The target was a thioredoxin family protein from Paenibacillus.

Target sequence: MRLLKFYQENCAPCKSVDTFLKNNDVEFQDIHAFDQAHLSAAYAIGSVPTLILLNDDGNEVGRSIGFKPEEIKALVSQFLI

Starting antibody Fv, with the heavy and light chains each numbered sequentially: VH: QVQLVQSGAEVKKPGASVKVSCKASGYTSKQNRIHWVRQAPGQGLEWIGKINTRTDETHFNQKFEDRATLTVDRSTSTVYMELSSLRSEDTAVYYCAKRELFGLAYWGQGTTVTVSS VL: DIQMTQSPSSLSASVGDRVTITCRTSGNIYNDLAWYQQKPGKAPKLLIYNADELEDAVPSRFSGSGSGTDYTLTISSLQPEDFATYYCQHSWSSEWTFGGGTKVEIK

Predicted starting complex, target first:
């Protein structure tokens, strides 16, 4: 599985998600939502931050929008095992 | 599954350095961090810091930042914690631990470091 | 940085008693709290993570509760093997902190 984090500059909740994931030892790939607009379109990203959990086939199996610690923990739990 | 095996006990003089090893074996998760925690005699647990074994990135408790060094030898799956400028207050059992989900699920057996003059 | 206060520092109880241990933080840690048991001469053992989730193979008499800045470990019916020191720990910030510990002595 892979975890994608869609973000942009000057985004306080994006920084909160970034810090939260790093403090919890969670690996992720940063995707700039504007610079990589084709990925934002492919995953229907309407706001940042958005976390997308992908299976090994590259298919989305879950997402979390905004800074929601309990939702983020639930999303990443299967990724961390 | 995961096992953490630490090096043996050390006796050091004040001002010396000590290097403790922690060899990881078994299945590894997506979390690539090894944490270090110490416990002085009759005292509580004190977090020292962590290293990302994939990237070498480290973070430390501010108390140890100037004296502690964490390194990894990926060829042997071994992490090293070095503590310099030892004092008697550094006498403790030193543990390595590995995170699984949101807790330190796997612990080494501990390494006793004694600093005496 | 986040300060942790664990209480009591020690307690004595009888087999079968309900035991509660508390951990308070200086700021909201959003349930990023774990509980550990440590017996003399042994490494700590993880009991609870995410404030209320029981680690695999931990007896169901152990439970965690709380939110925000106030967290509790409960042993519903103390057993002789529960004689140990218990620690809370947060992982909310980049610098992790353990509580001071609670020594549980069996009468």
């Amino acid at each position: 599985m892979r975890l994608l984090k869609f973000y942009q500059e000057n985004c306080a909740p994006c920084k909160s998600v970034d810090t939260f994931l790093k403090n919890n030892d969670v690996e992720f790939q940063d995707i700039h939502a504007f610079d990589q607009a084709h990925l934002s379109a492919a995953y229907a990203i309407g706001s940042v931050p958005t976390l997308i959990l992908l299976n090994d086939d590259g298919n989305e199996v879950g997402r979390s929008i905004g800074f929601k610690p309990e939702e983020i923990k639930a999303l990443v739990s299967q990724f961390l095992i | 599954q995961v096992q953490l095996v630490q090096s043996g006990a050390e006796v050091k003089k004040p001002g010396a350095s000590v290097k403790v090893s922690c060899k990881a074996s078994g299945y590894t998760s997506k979390q690539n961090r090894i944490h270090w925690v110490r416990q002085a005699p009759g005292q509580g647990l004190e977090w020292i810091g962590k290293i990302n074994t994939r990237t070498d990135e480290t973070h430390f408790n501010q108390k140890f930042e100037d004296r502690a060094t964490l390194t990894v030898d990926r060829s042997t799956s071994t992490v090293y914690m070095e503590l310099s400028s030892l004092r008697s207050e550094d006498t403790a059992v030193y543990y390595c631990a590995k995170r699984e989900l949101f807790g330190l699920a796997y612990w080494g057996q501990g390494t006793t470091v004694t600093v005496s003059s | 940085d986040i300060q942790m206060t664990q209480s009591p520092s020690s307690l004595s109880a009888s087999v079968g008693d309900r035991v509660t241990i508390t951990c308070r933080t200086s700021g909201n840690i959003y349930n990023d709290l774990a509980w550990y048991q440590q017996k003399p001469g042994k490494a700590p053992k993880l009991l609870i993570y995410n404030a209320d989730e029981l680690e695999d193979a931990v007896p169901s008499r152990f439970s965690g509760s709380g939110s925000g800045t106030d967290y509790t470990l409960t042993i519903s019916s103390l057993q002789p093997e529960d004689f140990a020191t218990y620690y809370c720990q947060h992982s909310w910030s980049s610098e992790w902190t353990f509580g001071g510990g609670t020594k549980v002595e069996i009468k």

All structures and effects on binding described here came from computation, and none was measured in an experiment.

## Round 1

Heavy Gln31Glu scored below the starting design, which remained the template. In CDR-H1, the glutamine had hydrogen-bonded to the backbone of target Asn24 and rested against target Asp25 and Leu80. The variant could not be placed reliably. Glutamate lacks the amide's hydrogen-bond donor and would bring negative charge beside target Asp25, either of which might explain the result.

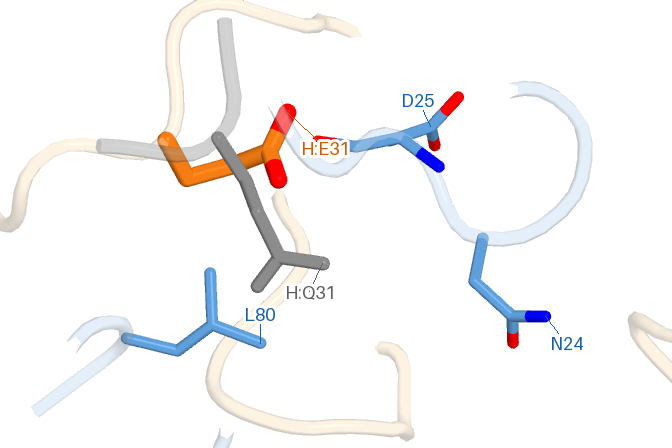
Heavy Gln31Glu near target Asn24, Asp25 and Leu80, with the old side chain gray, the new one orange and target residues blue. These views use one predicted model apiece and draw its polar contacts as dashes; the text counts only contacts that most of the models share.

## Round 2

Heavy Arg99Gln, heavy Leu101Ile and light Ser91Tyr were together predicted to impair binding. In CDR-H3, Arg99 had formed a salt bridge with target Asp25 and hydrogen bonds to target Asn23 and Asn24, while Leu101 had contacted target Ser77 and Ile81. Light Ser91 had only grazed the target. The variant's pose was uncertain, and no single edit could be blamed.

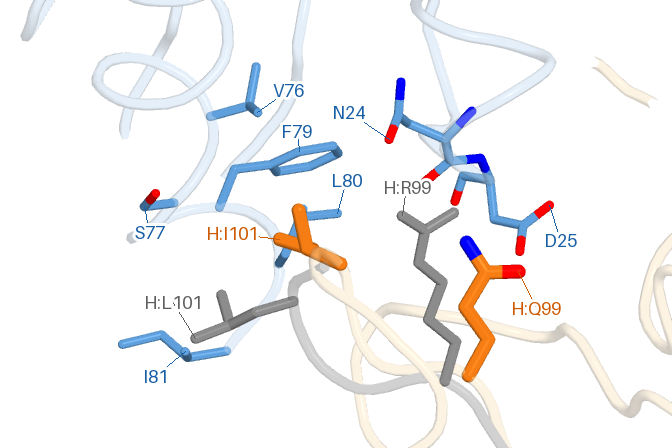
Heavy Leu101Ile and Arg99Gln, overlaid on the template's pose, near target Asn24, Asp25, Ser77 and Ile81.

## Round 3

A variant with heavy Ser29Leu, Arg33Lys and Phe102Tyr scored below the template. Heavy Arg33 had paired with target Asp25 and Glu27, heavy Phe102 had lain against target Asn24, Lys73 and Leu80, and heavy Ser29 was peripheral. Two edits were chemically conservative, yet no dependable pose emerged to show what had changed.

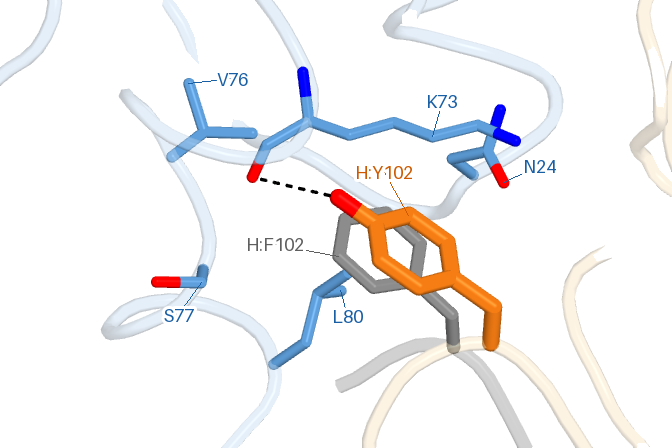
Heavy Phe102Tyr near target Asn24, Lys73 and Leu80.

## Round 4

Pairing heavy Phe102Leu with light Asp32His was predicted to impair binding. The light aspartate, in CDR-L1, had hydrogen-bonded to target Asn24 and formed a salt bridge with target Lys73, both also touched by the heavy phenylalanine. Disturbing this patch from two sides may have been costly, though the new contacts could not be modelled with confidence.

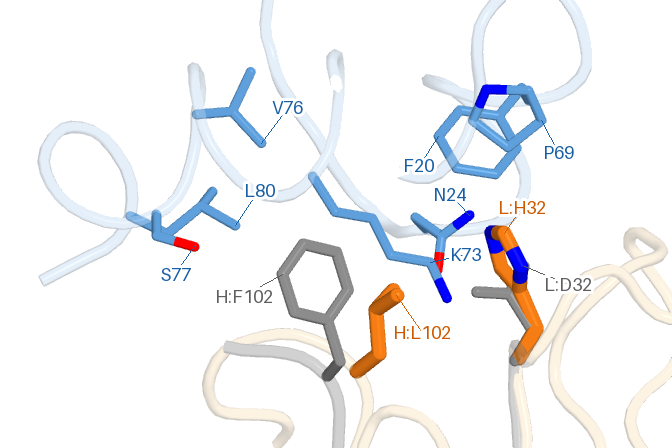
Heavy Phe102Leu and light Asp32His, overlaid on the template's pose, near target Asn24, Lys73 and Leu80.

## Round 5

With heavy Leu101Trp and light Trp92Phe, the design scored below the template. The CDR-L3 tryptophan had covered target Phe20 and Phe67, its backbone hydrogen-bonding to target Asn23. A smaller ring there, or extra bulk beside target Ser77 and Ile81, could have been responsible, but the pose was too uncertain to tell.

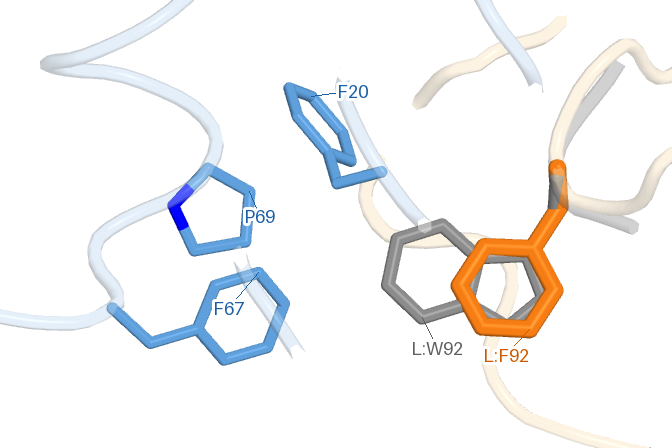
Light Trp92Phe, overlaid on the template's pose, near target Phe20, Phe67 and Pro69.

## Round 6

Heavy Arg99Gln alone was predicted to impair binding. Again the antibody had no reliable placement. Glutamine is shorter and neutral, so it could not have kept the salt bridge to target Asp25. This edit may therefore have been enough to account for round 2.

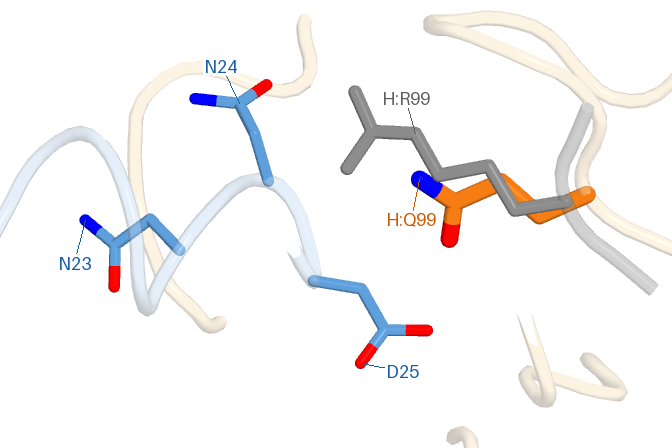
Heavy Arg99Gln near target Asn23, Asn24 and Asp25.

## Round 7

Heavy Arg33Val scored above the template and replaced it. Valine still touched target Asp25 but gave up the salt bridges to it and to target Glu27. Heavy Asn32 gained a hydrogen bond to target Glu27, and heavy Lys50 one to the backbone of target Lys22, while heavy Phe102 left target Leu80. The arginine was perhaps redundant, since heavy Lys50, Arg54 and Arg99 already paired with the two acids.

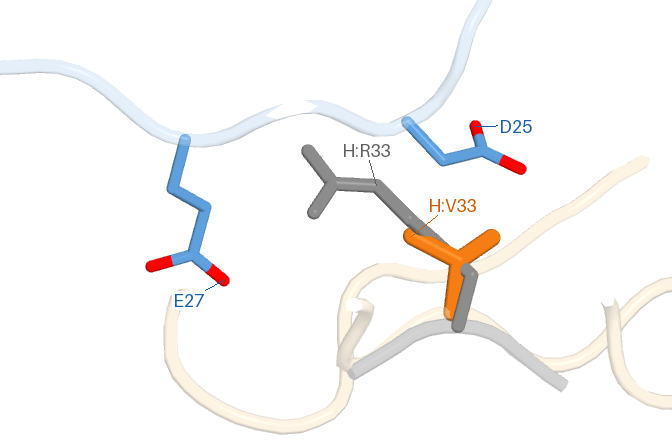
Heavy Arg33Val beside target Asp25 and Glu27.

## Round 8

Light Asn50Tyr with light Ser94Glu was predicted to improve binding greatly, and both edits were carried forward. In CDR-L2, the asparagine had contacted only target Lys73, whereas tyrosine lay against both that lysine and target Phe20. Light Glu94 made no lasting contact.

Several hydrogen bonds to target Lys73 and Asn24 disappeared, but heavy Phe102 reached target Phe20, light Tyr30 reached target Phe67, and heavy Lys30 formed a backbone-to-backbone hydrogen bond with target Glu27. Fuller coverage of the target's aromatic rings plausibly outweighed the losses.

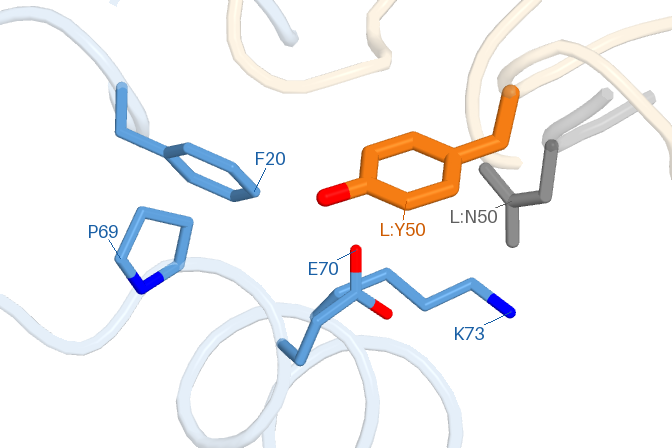
Light Asn50Tyr near target Phe20, Glu70 and Lys73.

## Round 9

Heavy Lys30His scored about level with the template and was not kept. Histidine retained the backbone bond to target Glu27 and the packing against target Phe79, losing a hydrogen bond to the latter's backbone and the contact with target Leu80. Those two interactions apparently contributed little.

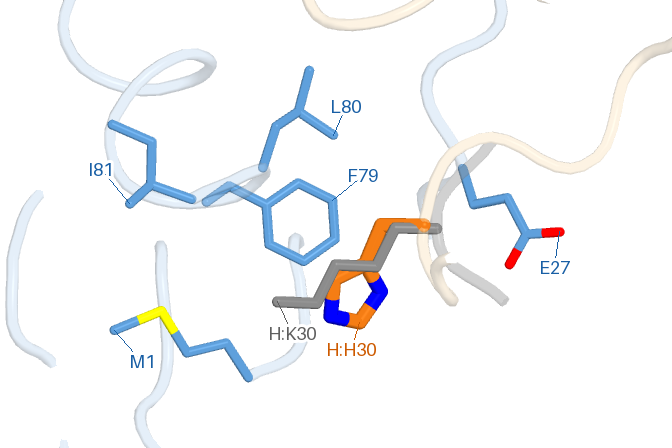
Heavy Lys30His near target Glu27, Phe79 and Leu80.

## Round 10

Heavy Ser29Phe, light Asp32Asn and light Trp96Leu together scored above the template and were all adopted. Light Asn32 kept the hydrogen bond to target Asn24, and the aspartate it replaced had already lost its salt bridge. Heavy position 29 still only brushed target Glu27, and light position 96 still had no steady contact.

Nearby, light Tyr50 added packing and a hydrogen bond with target Glu70, and a backbone bond to target Asn23 moved from light Ser91 to Ser93. The benefit seemed indirect and could not be assigned to one edit.

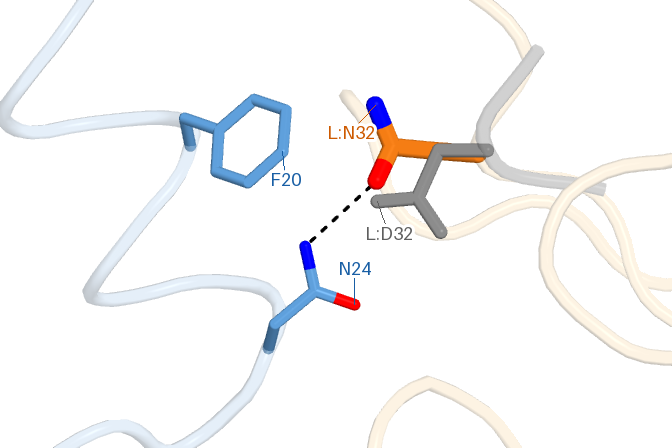
Light Asp32Asn near target Phe20 and Asn24.

## Round 11

Heavy Val33Tyr left predicted binding essentially unchanged, so valine stayed. Both side chains simply leaned on target Asp25. Since a large ring was tolerated, the gain in round 7 probably owed more to removing charge than to removing bulk.

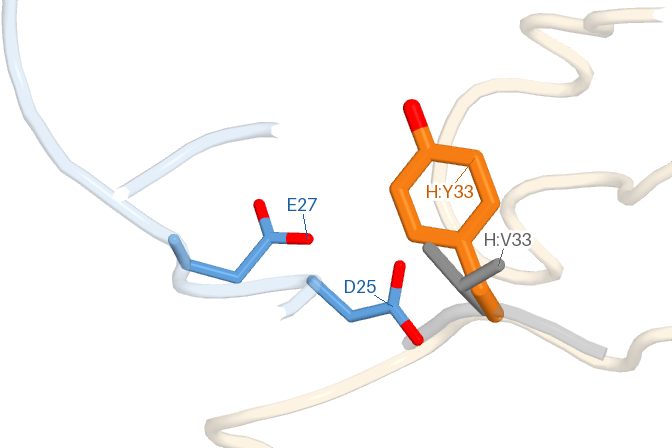
Heavy Val33Tyr beside target Asp25 and Glu27.

## Round 12

The combination of heavy Arg99Leu, light Asn32Asp and light Tyr50Asn scored far below the template. Heavy Leu99 still touched target Asn24 and Asp25 but could supply neither the salt bridge nor the hydrogen bond to the backbone of target Asn23. Light Asn50 lost target Phe20 and Glu70, while light Asp32 kept its bond to target Asn24. Heavy Lys30 also lost both its hydrogen bonds, so the disruption spanned both chains.

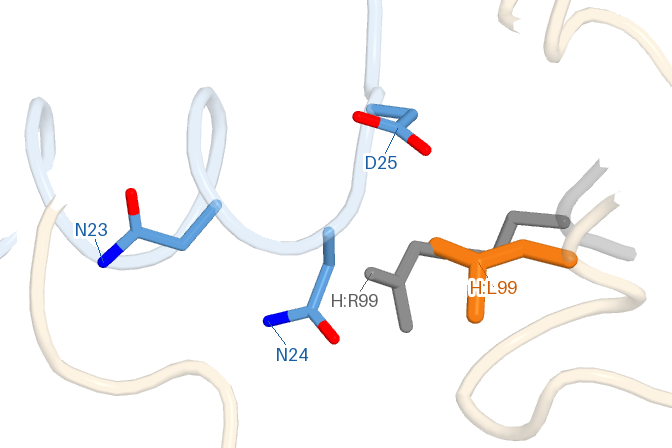
Heavy Arg99Leu near target Asn23, Asn24 and Asp25.

## Round 13

By itself, light Tyr50Asn was predicted to impair binding. Asparagine touched only target Lys73, giving up target Phe20 and Glu70, and light Glu53 lost its salt bridge to that lysine. This isolated a contribution from the tyrosine, probably because it combines a broad ring with a hydrogen-bonding tip. The drop was smaller than in round 12, suggesting that the other edits there had added to the cost.

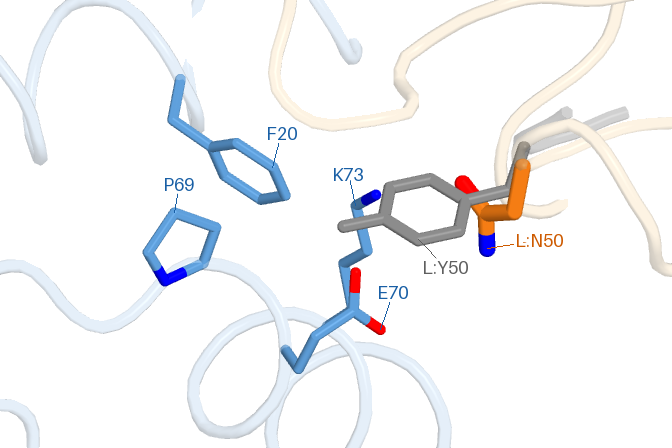
Light Tyr50Asn near target Phe20, Glu70 and Lys73.

## Round 14

Heavy Gln31Met plus Phe102Asn scored far below the template. No trustworthy pose was found. Methionine could not have reproduced the glutamine's hydrogen bond to target Asn24, and a small polar asparagine seemed ill suited to replace a ring nestled among target Phe20, Asn24, Lys73 and Val76. Their separate effects remained unknown.

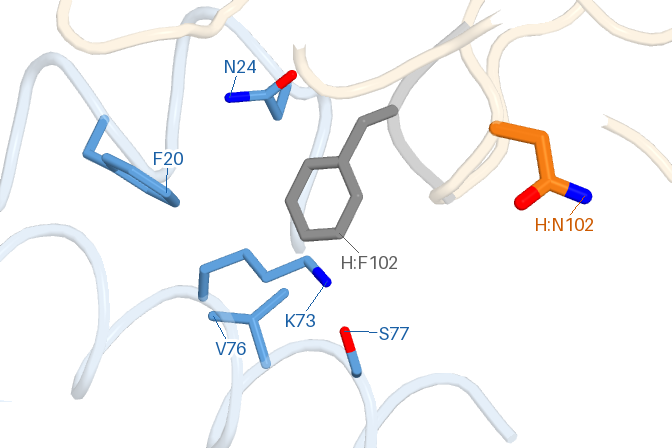
Heavy Phe102Asn, overlaid on the template's pose, near target Phe20, Asn24, Lys73 and Val76.

## Round 15

Heavy Lys30Trp, heavy Val33Arg and light Asn31Glu were predicted to impair binding severely. The tryptophan added packing against target Val26 and Val76 but lost both of the lysine's hydrogen bonds. The arginine restored the salt bridges that round 7 had suggested were dispensable. Light Glu31 replaced a hydrogen bond to target Glu70 with a likely repulsion, and light Tyr50 lost its hold on the same acid. Any of the three edits could have contributed.

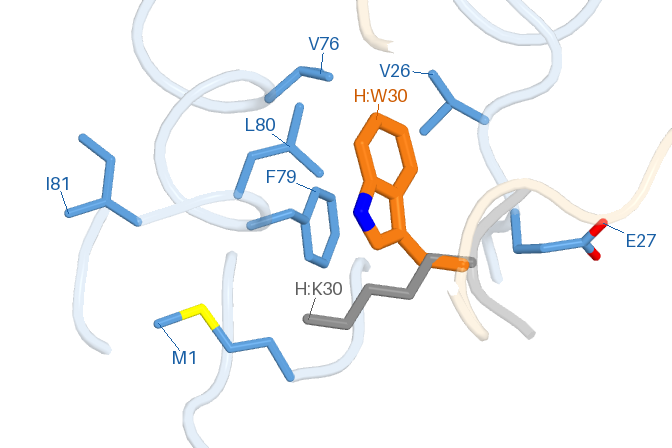
Heavy Lys30Trp near target Val26, Glu27, Val76, Phe79 and Leu80.

## Round 16

Heavy Asn52Asp scored much the same as the template, which was retained. This CDR-H2 edit traded a hydrogen bond to target Glu27 for a nearby like charge, and heavy Asn32 stopped packing against that glutamate. The contacts did not explain the lack of a penalty.

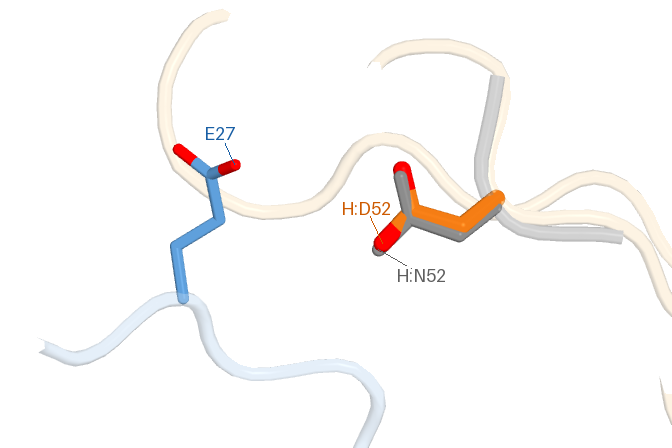
Heavy Asn52Asp beside target Glu27.

## Round 17

Together, heavy Leu101Glu, heavy Phe102Leu and light Asn32Ile scored below the template. Heavy Glu101 kept the contact with target Leu80 but set a charge against a nonpolar side chain. Heavy Leu102 no longer reached target Phe20 or Val76. Light Ile32 touched target Phe20 at the expense of the hydrogen bond to target Asn24. Each was a plausible cost.

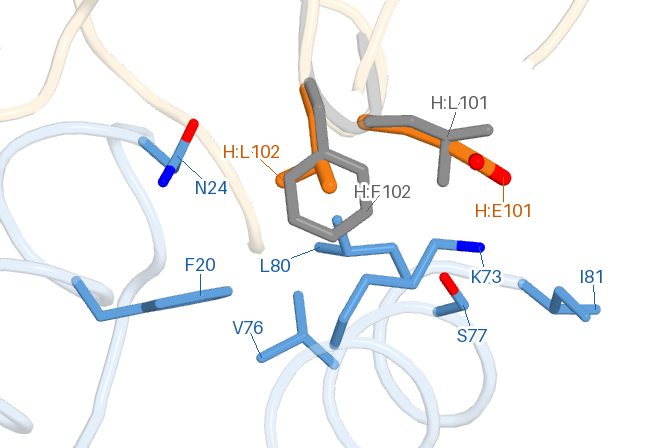
Heavy Phe102Leu and Leu101Glu near target Phe20, Asn24, Lys73, Val76 and Leu80.

## Round 18

Heavy Phe102Met with light Ser91His made little difference to predicted binding, and neither was kept. Methionine reached the same target residues as phenylalanine, suggesting that nonpolar reach mattered more than aromaticity. Light His91 turned glancing contacts into hydrogen bonds with target Asn23 and Asn24, though the two edits may have offset each other.

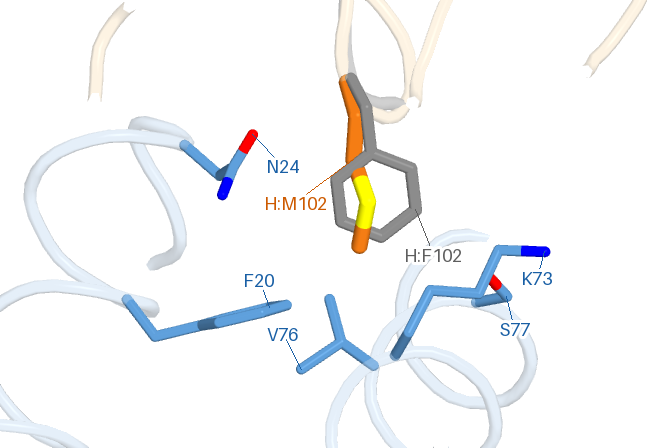
Heavy Phe102Met near target Phe20, Asn24, Lys73 and Val76.

## What the predictions favored

The best design was the template from round 10, which scored far above the start and had a confidently modelled interface. It carried heavy Ser29Phe and Arg33Val, with light Asp32Asn, Asn50Tyr, Ser94Glu and Trp96Leu.

Final sequence: VH: QVQLVQSGAEVKKPGASVKVSCKASGYTFKQNVIHWVRQAPGQGLEWIGKINTRTDETHFNQKFEDRATLTVDRSTSTVYMELSSLRSEDTAVYYCAKRELFGLAYWGQGTTVTVSS VL: DIQMTQSPSSLSASVGDRVTITCRTSGNIYNNLAWYQQKPGKAPKLLIYYADELEDAVPSRFSGSGSGTDYTLTISSLQPEDFATYYCQHSWSEELTFGGGTKVEIK

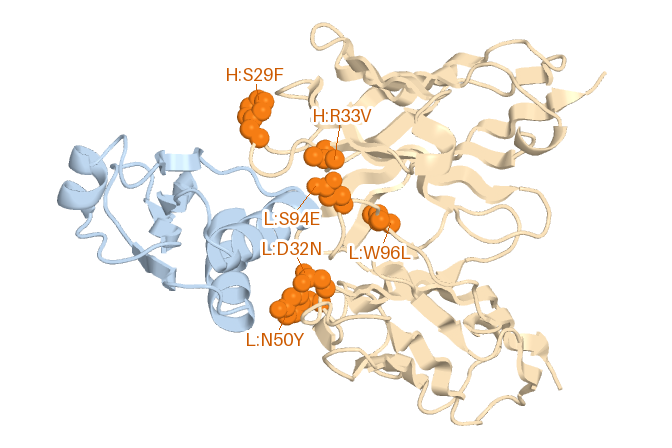
The whole final complex, with the target pale blue, the binder pale orange and side chains that differ from the start as orange spheres.

Along target Asn23 to Glu27, the predictions favored arginine at heavy 99, glutamine at heavy 31 and an uncharged residue at heavy 33. Heavy His35, Lys50 and Arg54 also engaged the two acids there, though they were never varied. Heavy 30 tolerated lysine or histidine, both of which kept the backbone bond to target Glu27.

Around target Phe20, Phe67 and Lys73, the predictions favored broad side chains, most clearly tyrosine at light 50. The best design also used light Tyr30 and Trp92, a far-reaching nonpolar residue at heavy 102, and asparagines at light 31 and 32 for hydrogen bonds to target Glu70 and Asn24.

The clearest things to avoid were removing heavy Arg99, shrinking light Tyr50 to asparagine, restoring arginine at heavy 33 and placing an acid at heavy 31. Glutamate at light 31 and shorter or more polar residues at heavy 102 also looked unfavorable, but were tested only alongside other edits.